Target, a response regulator from a Bacteroidota bacterium: MKIMIVDDNAGMREMIRDIACRTSDEVVECSDGGTAVTEFGRFRPDTVLMDIEMKGMDGFTAAGHITNIDPAARIIFVTSHNTSAFRTKAKLLHVTGFVCKDRLSDLLTLLERTPSSTPSSEEERS

Starting binder, a nanobody (VHH): QVQLQESGGGLVQAGGSLRLSCAASGRTDGIRLMAWFRQTPGKEREFVAAISLRNGFTLYADSVKGRLTISRGNAKNTVSLQMNVLKPDDTAVYYCAAFEKIGDDRYLYWGQGTQVTVSS

This is the structural model for those sequences.
Amino acid sequence: MKIMIVDDNAGMREMIRDIACRTSDEVVECSDGGTAVTEFGRFRPDTVLMDIEMKGMDGFTAAGHITNIDPAARIIFVTSHNTSAFRTKAKLLHVTGFVCKDRLSDLLTLLERTPSSTPSSEEERS
Amino acid sequence: QVQLQESGGGLVQAGGSLRLSCAASGRTDGIRLMAWFRQTPGKEREFVAAISLRNGFTLYADSVKGRLTISRGNAKNTVSLQMNVLKPDDTAVYYCAAFEKIGDDRYLYWGQGTQVTVSS
Repeated sequence: MKIMIVDDNAGMREMIRDIACRTSDEVVECSDGGTAVTEFGRFRPDTVLMDIEMKGMDGFTAAGHITNIDPAARIIFVTSHNTSAFRTKAKLLHVTGFVCKDRLSDLLTLLERTPSSTPSSEEERS
Repeated sequence: QVQLQESGGGLVQAGGSLRLSCAASGRTDGIRLMAWFRQTPGKEREFVAAISLRNGFTLYADSVKGRLTISRGNAKNTVSLQMNVLKPDDTAVYYCAAFEKIGDDRYLYWGQGTQVTVSS
């Protein structure tokens, strides 16, 4: 899968990559929305994992530009803030998904990449 | 396989402090991040904090920002949760979790949990 990760924090991008990405994935990381729009046209990712709150061009604006380039673009917002306003705006943009950073395991569901020993491990360990 | 052992739970009065610890043992070389979750009866397990063992980046739930601090311990694959200005709403079983990545395989391990009780 070709994956683009957009977040202005390098440590956060690395955490997202560790959780969501496989070694067979082609991954491009961008630190801002403007770069993400430029790199989208060149890279043509299968999925964009996009932060909302970034300096300069925010994730909503970047998603709008990307959708103009490719109306079928798969965009998943990955954000620190789970406000009704953000969810409403994401719905109006018809993005593929919306994930809170404190529930990053939800990315695995949206990417159809559930972890091997997750829900039953704790019962087997007692 | 990875085993997780929590310690440091107990009873404390509101406004007080506790420090939780978690140590990972067994095959630990693939652990990428460790986290704390908590659970109250009748609710789903709730994320509290995570730390990357690779670069030290920390992530917090909004409900605990400024009061709870996750840090890496002096021992390898050990994390702690410093809990300050505790409120009765912080009463829960606190679980340590470890996310391991070996190649493309991903494993999530849970500790047994440690009870934290904050009295008014």

The site centered on a target helix bearing hydrophobic M12, M15 and I19 beside acidic E14 and D18, followed by a loop from C21 to S24. Initially, the binder's CDR1 and CDR2 covered the helix, CDR3 reached the loop, and framework residue F47 rested on target D102. Numbering is sequential along each chain, not by an antibody scheme. All structures and outcomes here were computed, and though plausible, none was verified by measurement.

## D104Q and R106L

The CDR3 double mutant D104Q/R106L scored below the starting sequence. D104 had hydrogen-bonded to target T23, and R106 to the backbone of target I19 and C21. Q104 bonded to target S24 instead, while L106 lay against target P115 and S116. Losing the original bonds may have outweighed removing a positive charge near target R22 and R113, but the two mutations' effects were not separated.

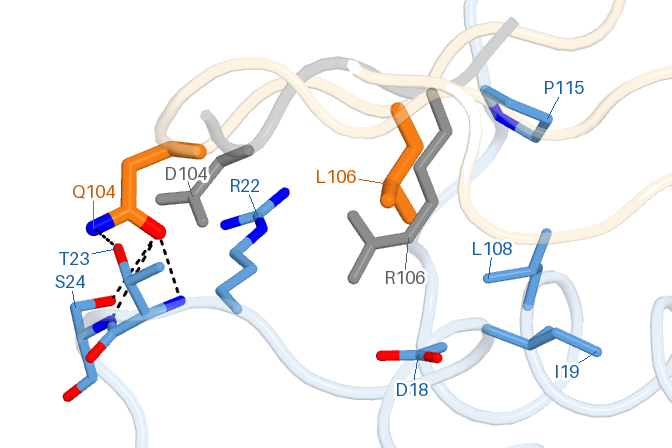
D104Q and R106L near target I19, R22, T23, S24 and P115, with old side chains in gray, new ones in orange and target residues in blue. Dashes in these pictures mark polar contacts in a single prediction; the text counts only contacts that most of the models share.

## L59Q

L59Q, in CDR2, was predicted to be harmful. Leucine had packed against target K101, whereas glutamine contacted target M12. A polar amide probably suited these largely aliphatic side chains less well.

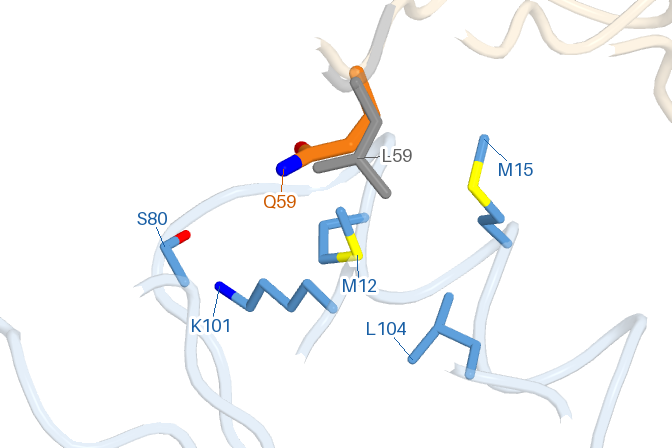
L59Q with target M12, M15 and K101.

## R32Y

The CDR1 mutant R32Y scored about level with the parent sequence and was not kept. Tyrosine gave up a salt bridge to target D18 but lay against both D18 and I19. The binder shifted and its K101 formed a salt bridge with D18, possibly compensating.

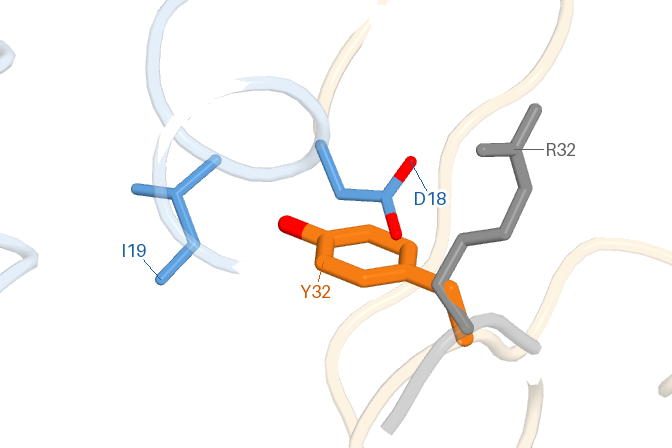
R32Y beside target D18 and I19.

## F99N

With F99N in CDR3, the mutant came out far behind in the prediction. The phenyl ring had rested on target I19, and without it the binder could not be placed reliably. This suggested a need for a large hydrophobic side chain here, which asparagine could not meet.

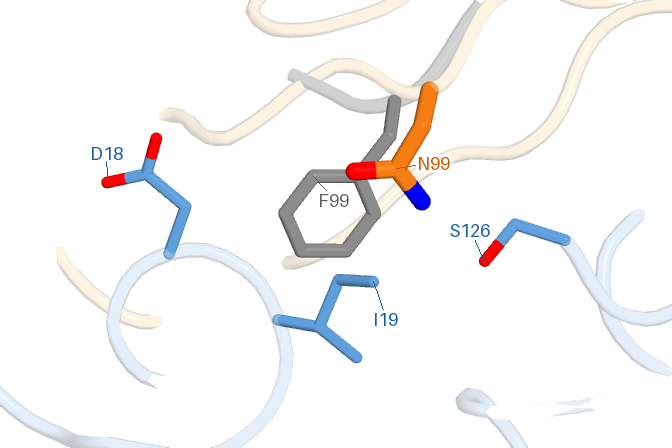
F99N with target D18 and I19.

## D104S

D104S was computed to be unfavorable. Serine kept a hydrogen bond to target T23, but lost aspartate's bond to the T23 backbone and its packing against R22 and T23. Aspartate's greater reach and negative charge may have better suited this arginine-bearing loop.

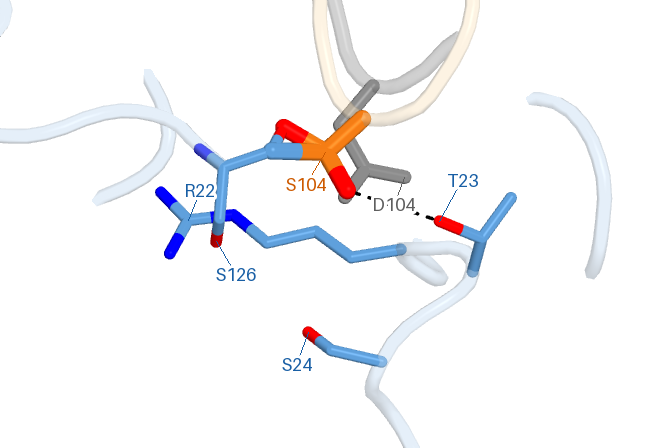
D104S at target R22, T23 and S24.

## R54Q

The CDR2 mutation R54Q was predicted to be harmless but brought no gain, so it was not retained. Arginine's salt bridges to target E14 and D18 gave way to a glancing contact with E14. Binder K101 again paired with target D18, which may have offset the loss.

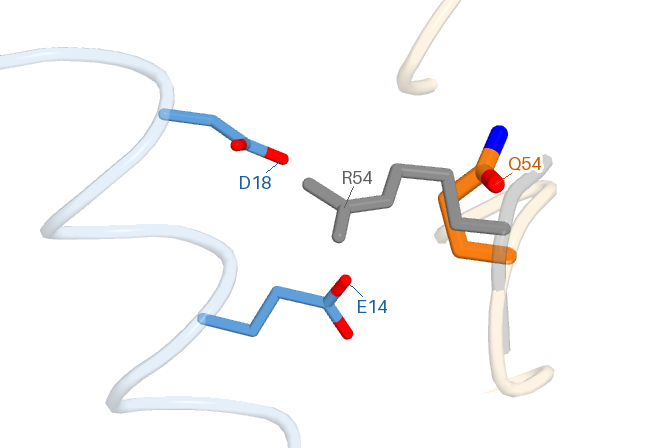
R54Q near target E14 and D18.

## F57R and R106Y

Combining F57R in CDR2 with R106Y in CDR3 gave a mutant that scored far below the parent sequence. F57 had covered target N9, G11, M12 and M15, while R106 had bonded to the target backbone near the helix's other end. No dependable arrangement of the complex emerged. Placing a charge against the methionines was a plausible cause, though R106Y could also have contributed.

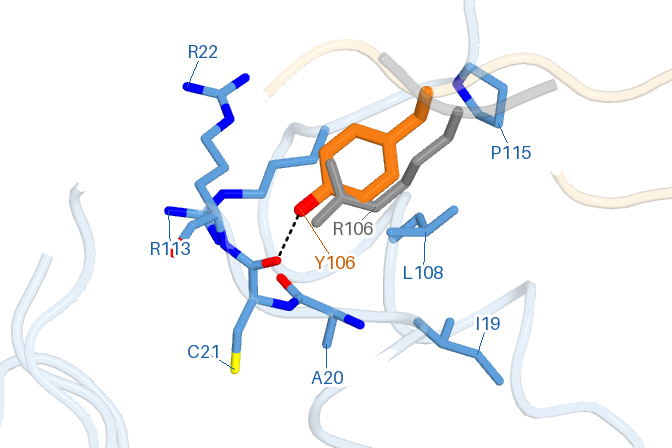
R106Y among target I19, C21, R22, L108 and R113.

## R32S and Y107R

R32S in CDR1 and Y107R in CDR3 together left the prediction essentially unchanged, and neither was kept. Serine lost the salt bridge to target D18. Position 107 only grazed the target's C-terminal region, at S117 before and E123 after. As the binder shifted, its F37 and F47 met target L104 and its F99 met target L108, perhaps balancing the lost charge pair.

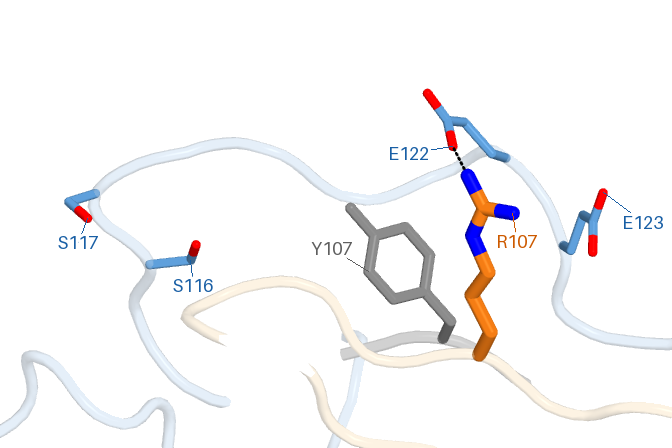
Y107R with target S117 and E123.

## Y107W

Y107W was computed to be neutral, leaving the starting sequence as the parent. Tryptophan packed against target T118 and E123, where tyrosine had only brushed S117. Added contact with this C-terminal stretch apparently counted for little.

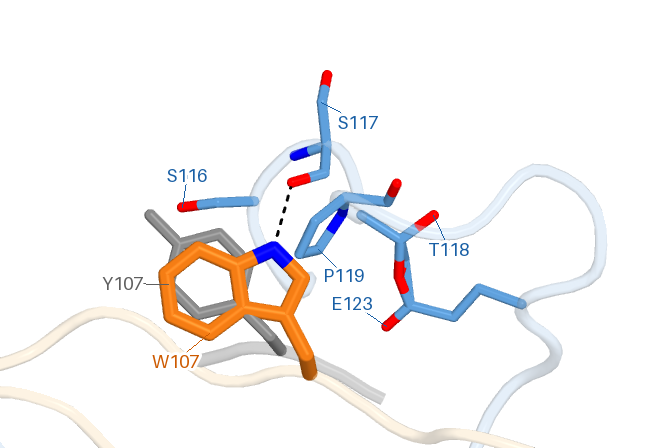
Y107W near target S117, T118 and E123.

## N55S

The CDR2 mutant N55S came out ahead in the prediction and became the parent sequence. Both asparagine and serine hydrogen-bonded to target E14, and binder S52 now did so too. The smaller side chain may have let CDR2 fit more comfortably around the glutamate while preserving the bond.

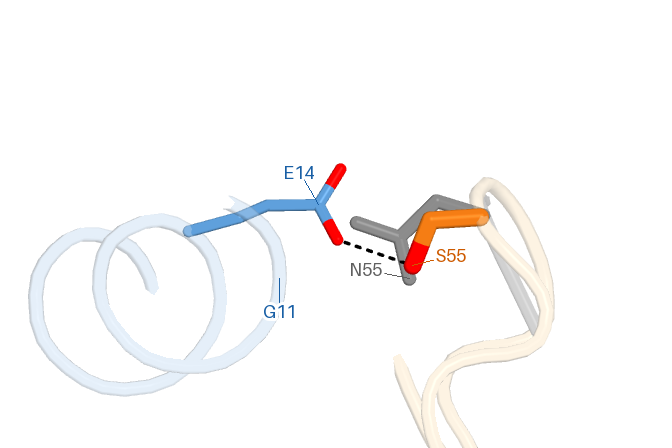
N55S beside target G11 and E14.

## S55Y

At the same position, S55Y scored below the new parent sequence. Tyrosine traded the hydrogen bond to target E14 for packing against A10, G11 and E14, and the binder moved. The position seemed to favor a compact hydrogen-bond donor over a bulky ring.

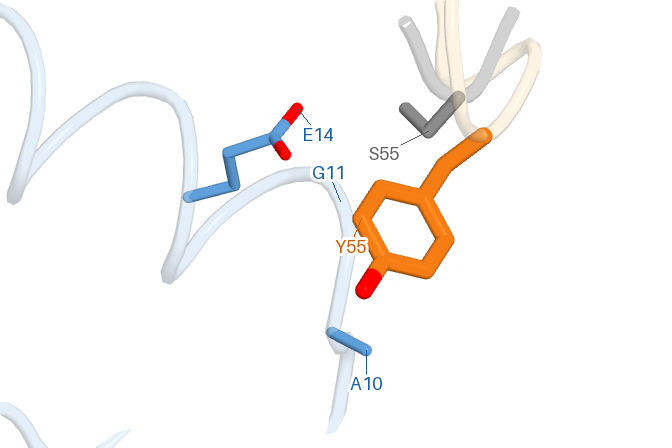
S55Y with target A10, G11 and E14.

## L33V and F99W

The pairing of L33V in CDR1 with F99W in CDR3 was predicted to be helpful, and both were carried forward. L33 had touched target M15 and I19, whereas valine touched only M15 in this model. W99 maintained the aromatic contact with I19. Binder A50 gained packing with target M15 and binder K101 with target R22, while the G103 backbone bonded to target T23. Hydrogen bonds from binder D104 to T23 and from binder R106 to the target C21 backbone were lost. The smaller valine may have made room for the larger ring, but neither mutation was tested alone.

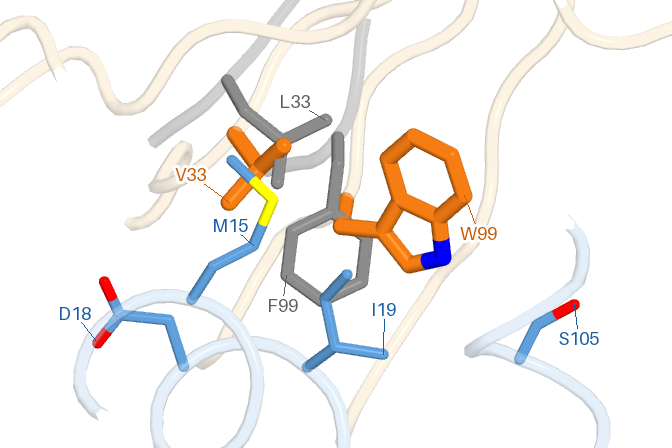
L33V and F99W with target M15, D18, I19 and S105.

## S52V

S52V, in CDR2, was computed to be favorable and joined the parent sequence. Valine replaced the hydrogen bond to target E14 with packing against E14 and M15. At the edge of the methionine patch, nonpolar contact was apparently worth more than that bond. Binder R106 also lost its proximity to the like-charged target R113, which may have helped.

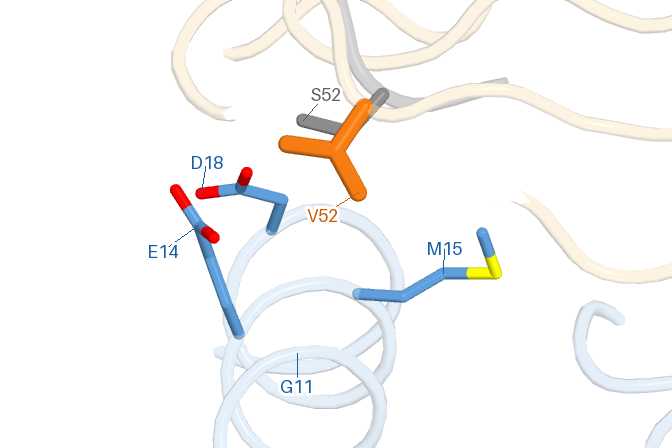
S52V beside target E14 and M15.

## F57A and L108G

The mutant carrying F57A in CDR2 and L108G in CDR3 fell far behind in the prediction. F57 had spanned target N9, G11, M12 and M15, whereas binder L108 had scarcely reached target S105. The modelled complex was too uncertain to assign new contacts. Removal of the ring was the likelier cause, although glycine could also have loosened CDR3.

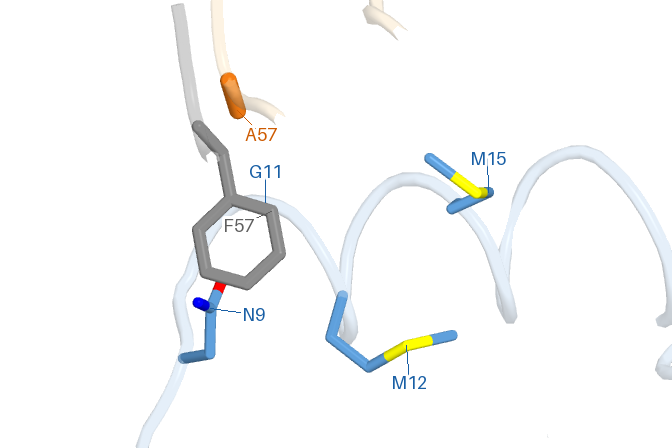
F57A with target N9, G11, M12 and M15.

## S55T

S55T scored below the parent sequence, so serine stayed. Despite retaining a hydroxyl, threonine lost the hydrogen bond to target E14 and made only marginal contact as the binder shifted. Its extra methyl group may have prevented the hydroxyl from facing the carboxylate.

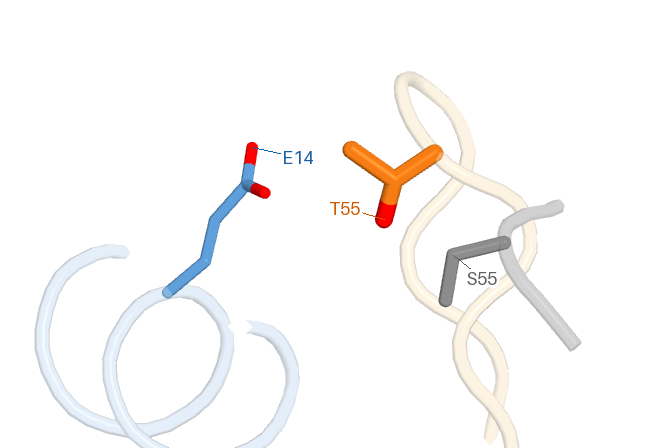
S55T next to target E14.

## Final design and the target's preferences

The best design combined L33V, S52V, N55S and F99W. It scored far above the starting sequence, and its interface was predicted with confidence.

Final sequence: QVQLQESGGGLVQAGGSLRLSCAASGRTDGIRVMAWFRQTPGKEREFVAAIVLRSGFTLYADSVKGRLTISRGNAKNTVSLQMNVLKPDDTAVYYCAAWEKIGDDRYLYWGQGTQVTVSS

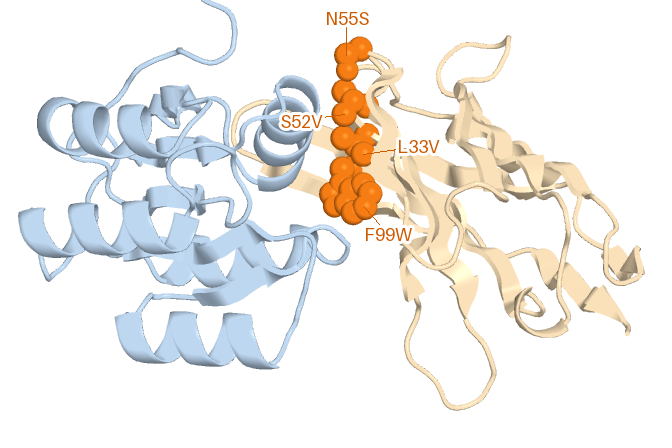
The final complex, with the target in pale blue, the binder in pale orange and side chains that differ from the start as orange spheres.

The predictions favored hydrophobic coverage of the target helix: an aromatic ring at binder position 57 over target M12 and M15, another at 99 over target I19, valine at 52 and leucine at 59. Tryptophan at 99 was favored in combination with valine at 33. Around this core, they favored a small, unbranched serine at 55 bonding to target E14 and aspartate at 104 against the target's R22 to S24 loop, with binder K101, G103 and R106 bonding to nearby target backbone.

The arginines at binder positions 32 and 54 each appeared replaceable, and extra contact from 107 brought no predicted benefit. The predictions argued against polar amides at 59 or 99, bulky or branched residues at 55, and serine at 104. The largest predicted losses came in mutants lacking the aromatic ring at either 57 or 99.